# Designing a minibinder against a bacterial DUF2190 family protein

The site on this bacterial DUF2190 family protein combines β-strands rich in valine and isoleucine with loops carrying serine and aspartate. A binder must cover nonpolar side chains while providing partners for any polar groups it buries. The starting design, a 76-residue minibinder, approaches the site with a strand and a helix. All structures and outcomes described here are computed, with each effect judged at the modelled interface rather than measured.

Target sequence: MEQSLVCITVEAGQDLSAKQYFFMSVASDGQIDPTGDGALADGVLQNTPDAAGKAATLAISGVSRVKAGAGVTKGDLVASDASGKVVTAATNDQILGKALATASGDGSIIPVLLKLSGEATKA

Starting binder sequence: SYPVQLQFQVDNPDDPLPVPVDAEVLFPEDPSERRVEILSINADVPLSEDQIRDVYRQLEENFDPILEMAKLVYSQ

Every mutation is in the binder, and each trial is built on and compared with the best design so far.

## Trial 1: Q76K

Q76K leaves predicted affinity essentially unchanged and is not kept. The binder's terminal glutamine only grazes target S28, D29 and G30, and lysine makes no lasting contact. The nearby acidic side chain evidently does not hold the new positive charge in place.

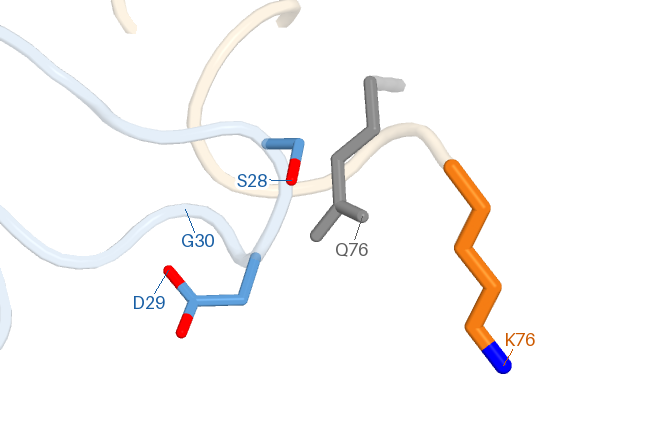
Q76K near target S28, D29 and G30, with the old side chain gray, the new one orange and target residues blue. In every panel, a dashed line is a polar contact in that particular model; the text goes by what most predictions agree on, which may be fewer bonds.

## Trial 2: L6I/L72I

With L6I/L72I, predicted affinity decreases. In the binder strand, L6 packs against target I8, which isoleucine only brushes. The helix retains contact with target V26 through I72, but binder M69 loses target L58, while binder Q76 gains a hydrogen bond to the target S28 backbone. Branching closer to the backbone may loosen the fit, although neither mutation is isolated.

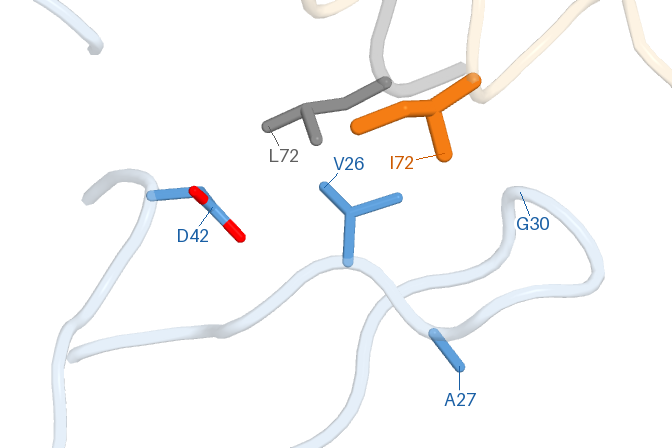
L72I with target V26, A27, G30 and D42.

## Trial 3: L6Y/Q7M/M69L

Predicted affinity decreases sharply for L6Y/Q7M/M69L, and no reliable binding pose emerges. The mutations enlarge the side chain against target I8, remove a side chain that hydrogen-bonds to target T9, and shorten a helix methionine that reaches target I8, V26, D42, L58 and I60. Any of these could be responsible.

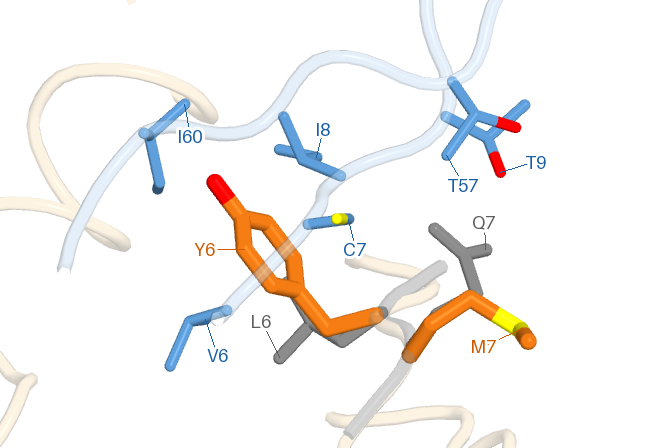
Q7M and L6Y overlaid on the earlier pose, with target V6, C7, I8, T9 and I60.

## Trial 4: L6I/V73F

L6I/V73F causes a large decrease in predicted affinity and leaves the pose uncertain. Binder V73, in the helix, lightly touches target V10 and G30. A rigid ring may not fit there, but the accompanying L6I could also disturb packing against target I8.

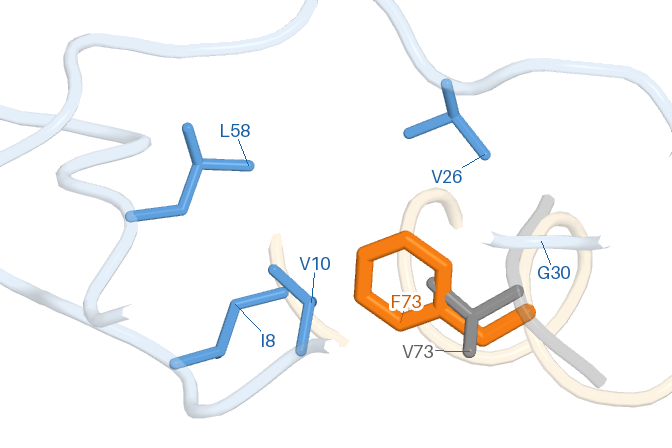
V73F with target I8, V10, V26, G30 and L58.

## Trial 5: V4A

V4A decreases predicted affinity. Alanine still contacts target I8 from the binder strand, and binder V73 now rests against target V10. The smaller side chain probably buries less of the target's isoleucine.

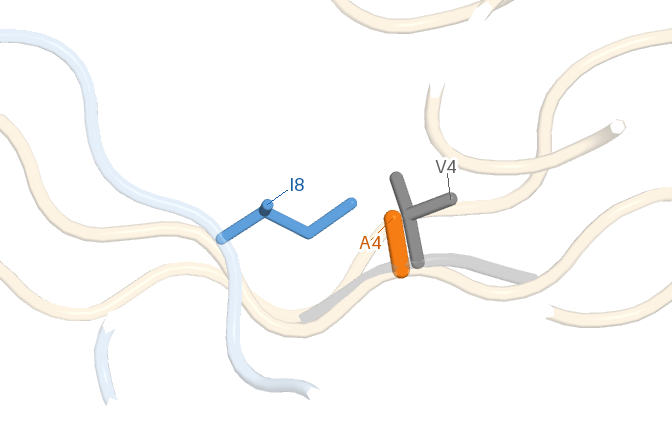
V4A beside target I8.

## Trial 6: L6Q

For L6Q, predicted affinity decreases steeply, with no dependable pose. Glutamine is similar in size to leucine but brings a polar amide to the contact with target I8. This single mutation suggests that the position needs a nonpolar side chain.

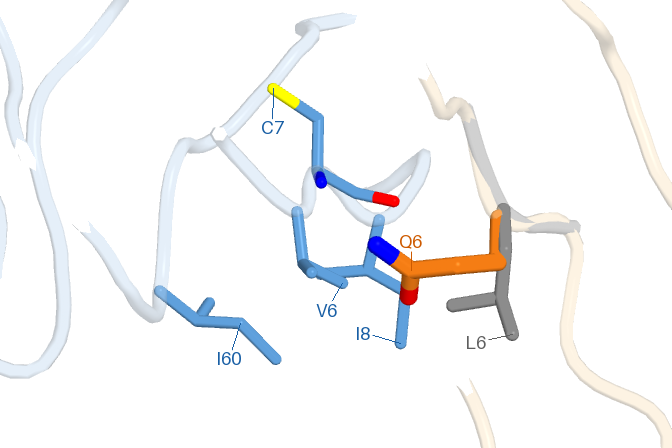
L6Q overlaid on the earlier pose, with target V6, C7, I8 and I60.

## Trial 7: N62P

N62P produces a large decrease in predicted affinity. Proline preserves the helix contact with target V6 but loses asparagine's hydrogen bond to target S61, and lacking a backbone NH, it may also distort the helix. Binder Q9 gains packing on target L5, while binder Q7 loses its packing on target C7 and its side-chain bond to target T9.

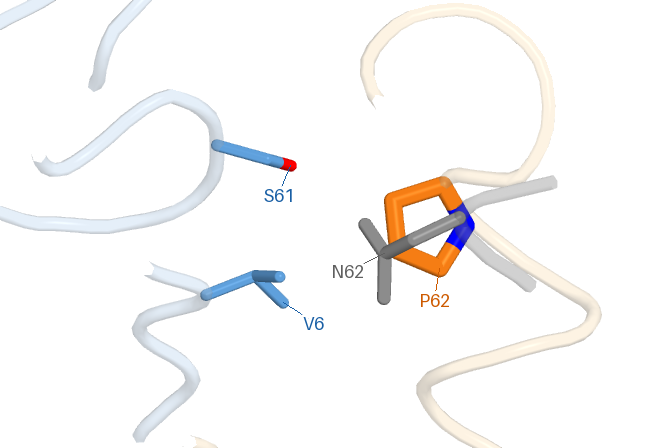
N62P with target V6 and S61.

## Trial 8: V45I

Predicted affinity increases with V45I, which becomes the best design so far. Neither valine nor isoleucine in this binder loop makes steady contact with the target, so the contacts do not explain the gain.

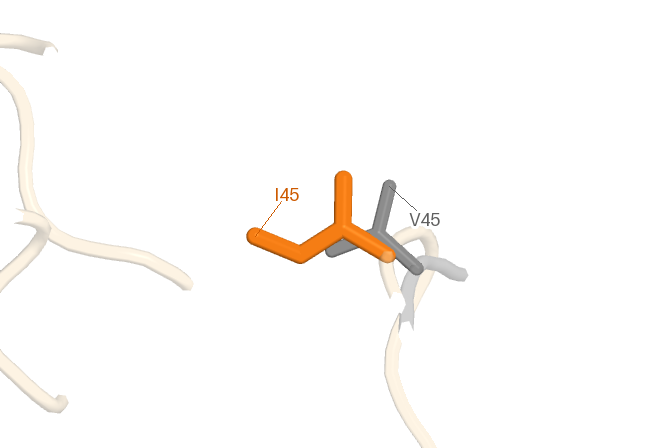
V45I, with no target residue close enough to be drawn.

## Trial 9: Q76F

Q76F brings a large decrease in predicted affinity. Glutamine now lies against target D29, whereas phenylalanine finds no stable contact. Elsewhere, binder Q9 gains backbone pairing and packing with target L5, and binder I66 packs on target V6. The polar target loop may suit a ring poorly, but lysine also lacked contact here at no apparent cost, so lost contact alone is an incomplete explanation.

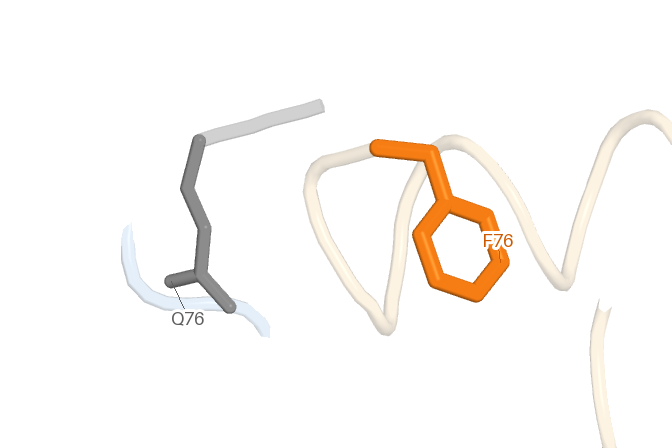
Q76F with the old binder overlaid on the new pose and no target residue close enough to be drawn.

## Trial 10: Q7R/Q9Y/V73L

Q7R/Q9Y/V73L increases predicted affinity, and all three mutations are carried forward. In the binder strand, Y9 packs against target L5, which glutamine only skimmed. In the helix, L73 extends to target V10 and V26. Binder R7 keeps the backbone hydrogen bond to target C7 but gives up packing there and the bond to target T9.

Binder N62 and I66 also gain packing on target V6, while M69 loses target L58. Greater nonpolar coverage at both ends of the site plausibly accounts for the gain, though the individual contributions are unresolved.

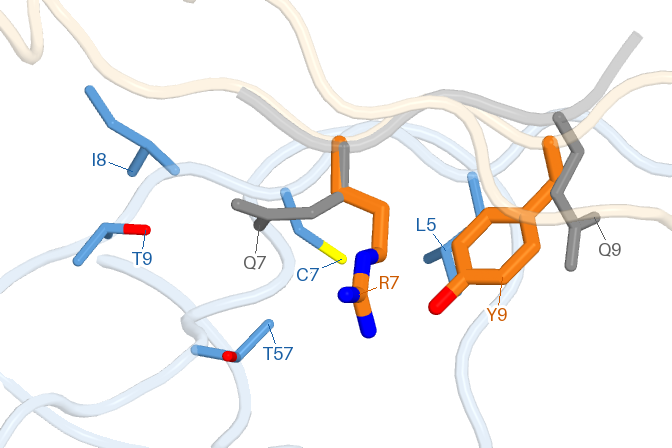
Q7R and Q9Y with target L5, C7, I8, T9 and T57.

## Trial 11: Y9M/N62H

Predicted affinity decreases greatly with Y9M/N62H. Methionine scarcely reaches target L5, where tyrosine packed. Binder H62 retains the contacts with target V6 and S61, adds packing on the latter and hydrogen-bonds to target S4. These additions do not rescue the variant, which may suffer from the lost ring, the bulkier histidine or both.

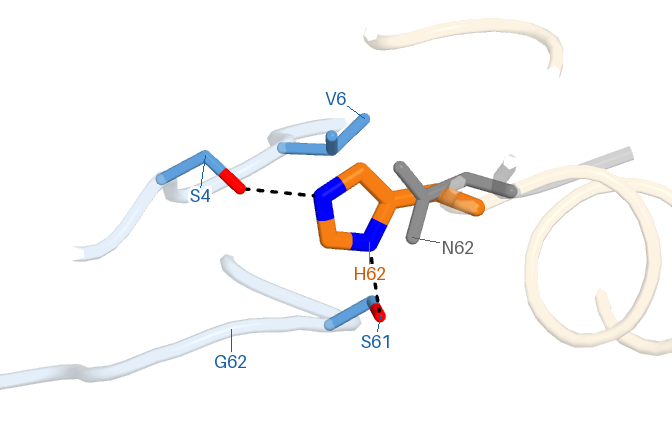
N62H with target S4, V6, S61 and G62.

## Trial 12: F8E/Q58T

F8E/Q58T strongly decreases predicted affinity, and the complex cannot be placed with confidence. Binder F8 covers target V6, while Q58 only brushes target L5 and V6. A carboxylate against valine is the likelier problem, although the mutations are not tested separately.

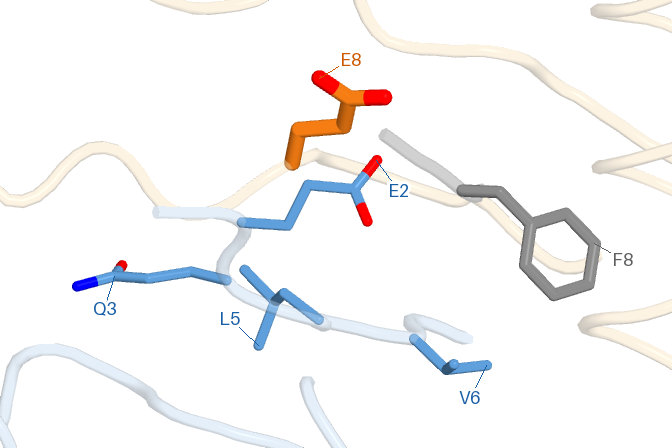
F8E overlaid on the earlier pose, with target E2, Q3, L5 and V6.

## Trial 13: V4I/R7L/Y9I

V4I/R7L/Y9I gives a decrease in predicted affinity. Binder I4 still packs on target I8, and L7 adds packing to its backbone bond with target C7. However, I9 makes only marginal contact with target L5, and binder L73 loses target V26. Hydrophobicity alone apparently does not replace tyrosine's reach, though the other mutations may contribute.

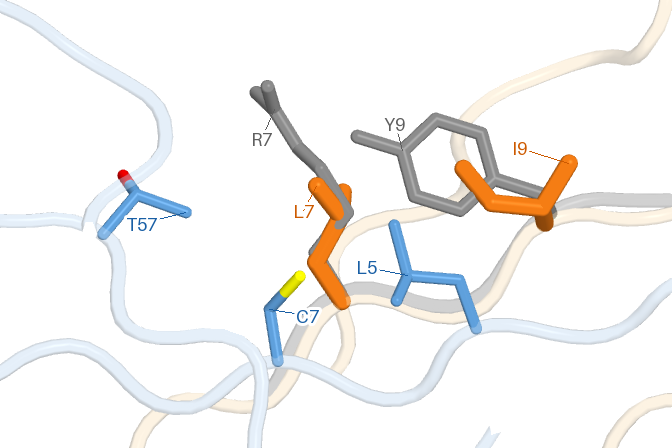
R7L and Y9I with target L5, C7 and T57.

## Trial 14: Q5L/F8Y/D11Y

A large decrease in predicted affinity follows Q5L/F8Y/D11Y. Binder L5 keeps the backbone bond to target T9 and adds packing, Y8 stays against target V6, and Y11 grazes target Q3 from a previously unengaged loop position. Binder Y9 loses its packing on target L5. That loss or a poorly accommodated hydroxyl on binder Y8 may matter, but the cause is unclear.

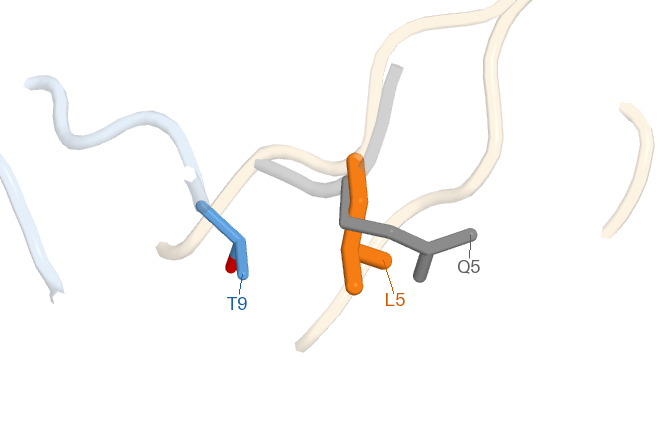
Q5L beside target T9.

## Trial 15: Q5K/L6P/N62F

With Q5K/L6P/N62F, predicted affinity decreases sharply and no credible pose remains. Proline replaces the leucine against target I8 and could deform the binder strand beside its backbone bond to target T9. Phenylalanine also cannot reproduce asparagine's hydrogen bond to target S61. The effect of lysine cannot be separated from these.

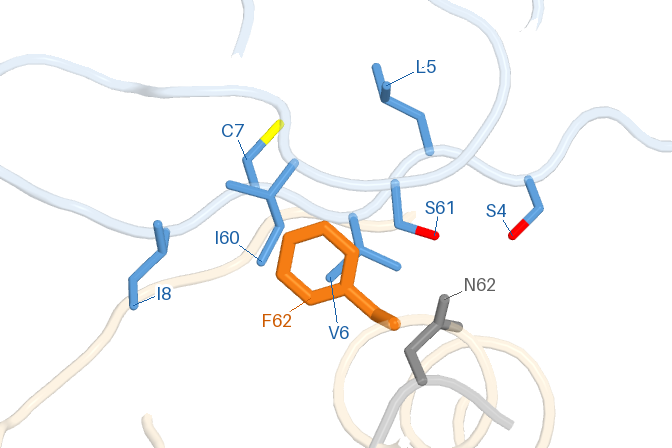
N62F overlaid on the earlier pose, with target S4, V6, I60 and S61.

## Trial 16: L73D

L73D greatly decreases predicted affinity and yields no trustworthy pose. Leucine sits against target V10 and V26. Aspartate would lose that nonpolar packing and shed water without a compensating partner, which probably explains the result.

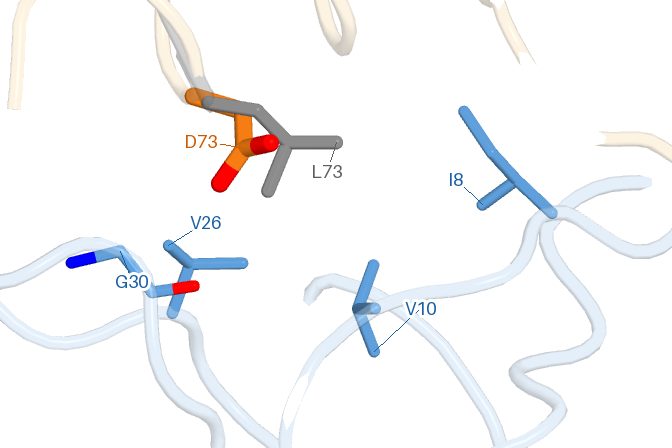
L73D overlaid on the earlier pose, with target I8, V10, V26 and G30.

## Trial 17: I66M/Q76P

Predicted affinity decreases steeply for I66M/Q76P, leaving the pose unresolved. Binder I66 packs on target V6 and I60, and Q76 here rests against target S28 and hydrogen-bonds to its backbone. Flexible methionine may fit less snugly, while proline cannot donate a hydrogen bond. Either could contribute.

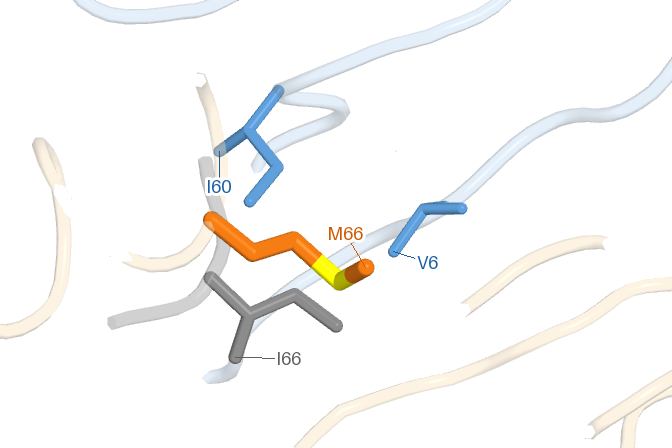
I66M with target V6 and I60.

## Trial 18: Q5D/P65R

Q5D/P65R increases predicted affinity, and both mutations are kept. Binder D5 preserves the backbone bond to target T9. In the helix, proline only skims target I60, whereas R65 packs against target I60 and L116 and hydrogen-bonds to the backbones of target D42 and I60. Arginine suits such a spot because its long stem covers nonpolar surface while its tip donates to carbonyls.

The gain comes despite binder N62 and I66 losing target V6 and M69 losing target V26. The new contacts point to P65R, which may also relieve helix strain, but it is not tested alone.

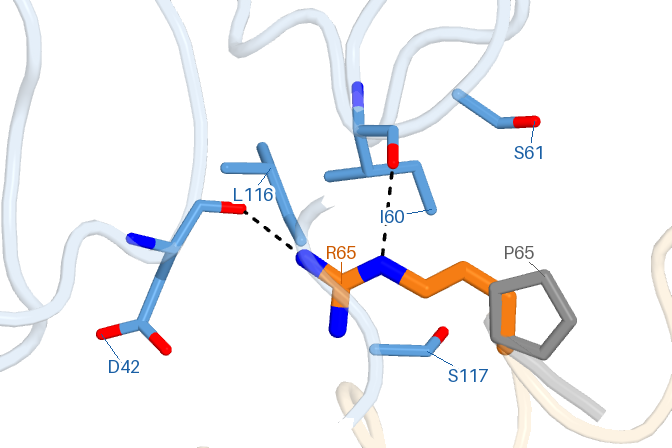
P65R with target D42, I60, S61, L116 and S117.

## Trial 19: Y9W

Y9W makes no appreciable difference to predicted affinity, so tyrosine stays. Tryptophan retains packing on target L5 and adds target C7. Either ring appears to cover this patch adequately.

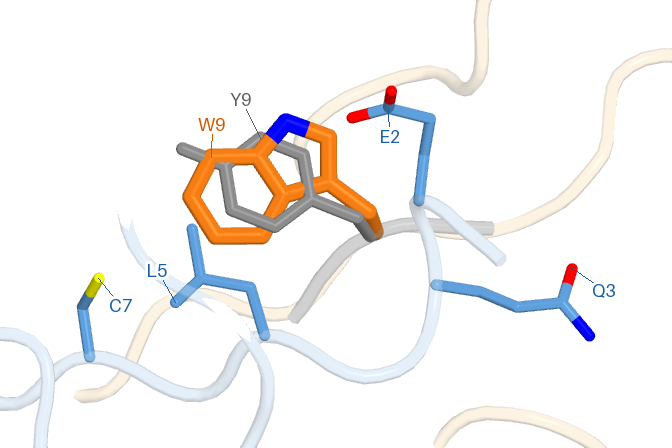
Y9W with target E2, Q3, L5 and C7.

## The final design and what the target favors

The best design overall comes from trial 18 and carries Q5D/Q7R/Q9Y/V45I/P65R/V73L. Its predicted affinity is far higher than that of the start, and its interface is modelled with confidence.

Final binder sequence: SYPVDLRFYVDNPDDPLPVPVDAEVLFPEDPSERRVEILSINADIPLSEDQIRDVYRQLEENFDRILEMAKLLYSQ

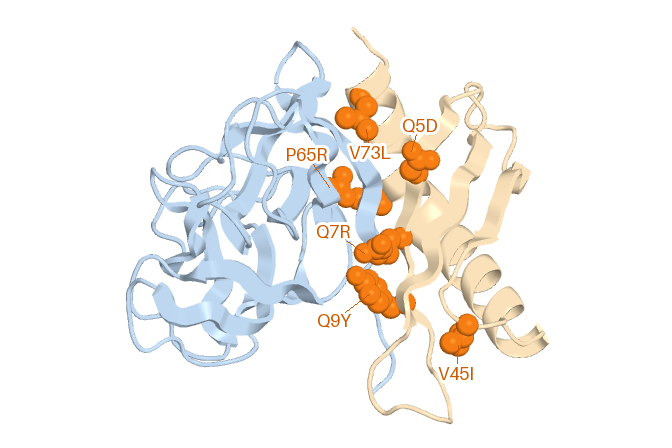
The final complex, with the target pale blue, the binder pale orange and side chains that differ from the start as orange spheres.

The predictions favor a binder strand whose positions 5 and 7 pair through their backbones with target T9 and C7, and both can carry charged side chains. Nonpolar packing accompanies this pairing: binder V4 and L6 against target I8, F8 against target V6, and tyrosine or tryptophan at position 9 against target L5.

On the binder helix, the favored design uses N62 to hydrogen-bond to target S61 and R65 to reach the backbones of target D42 and I60. Binder M69 covers those same residues, L72 meets target V26, and L73 spans target I8, V10 and V26. The polar binder Q76 rests against target S28 and D29, and I45 is favored for reasons the contacts do not reveal.

Single mutations argue against alanine at binder position 4, glutamine at 6, proline at 62, aspartate at 73 and phenylalanine at 76. Combined mutations suggest, less firmly, avoiding charge at position 8, proline in the strand and loss of the aromatic ring at position 9.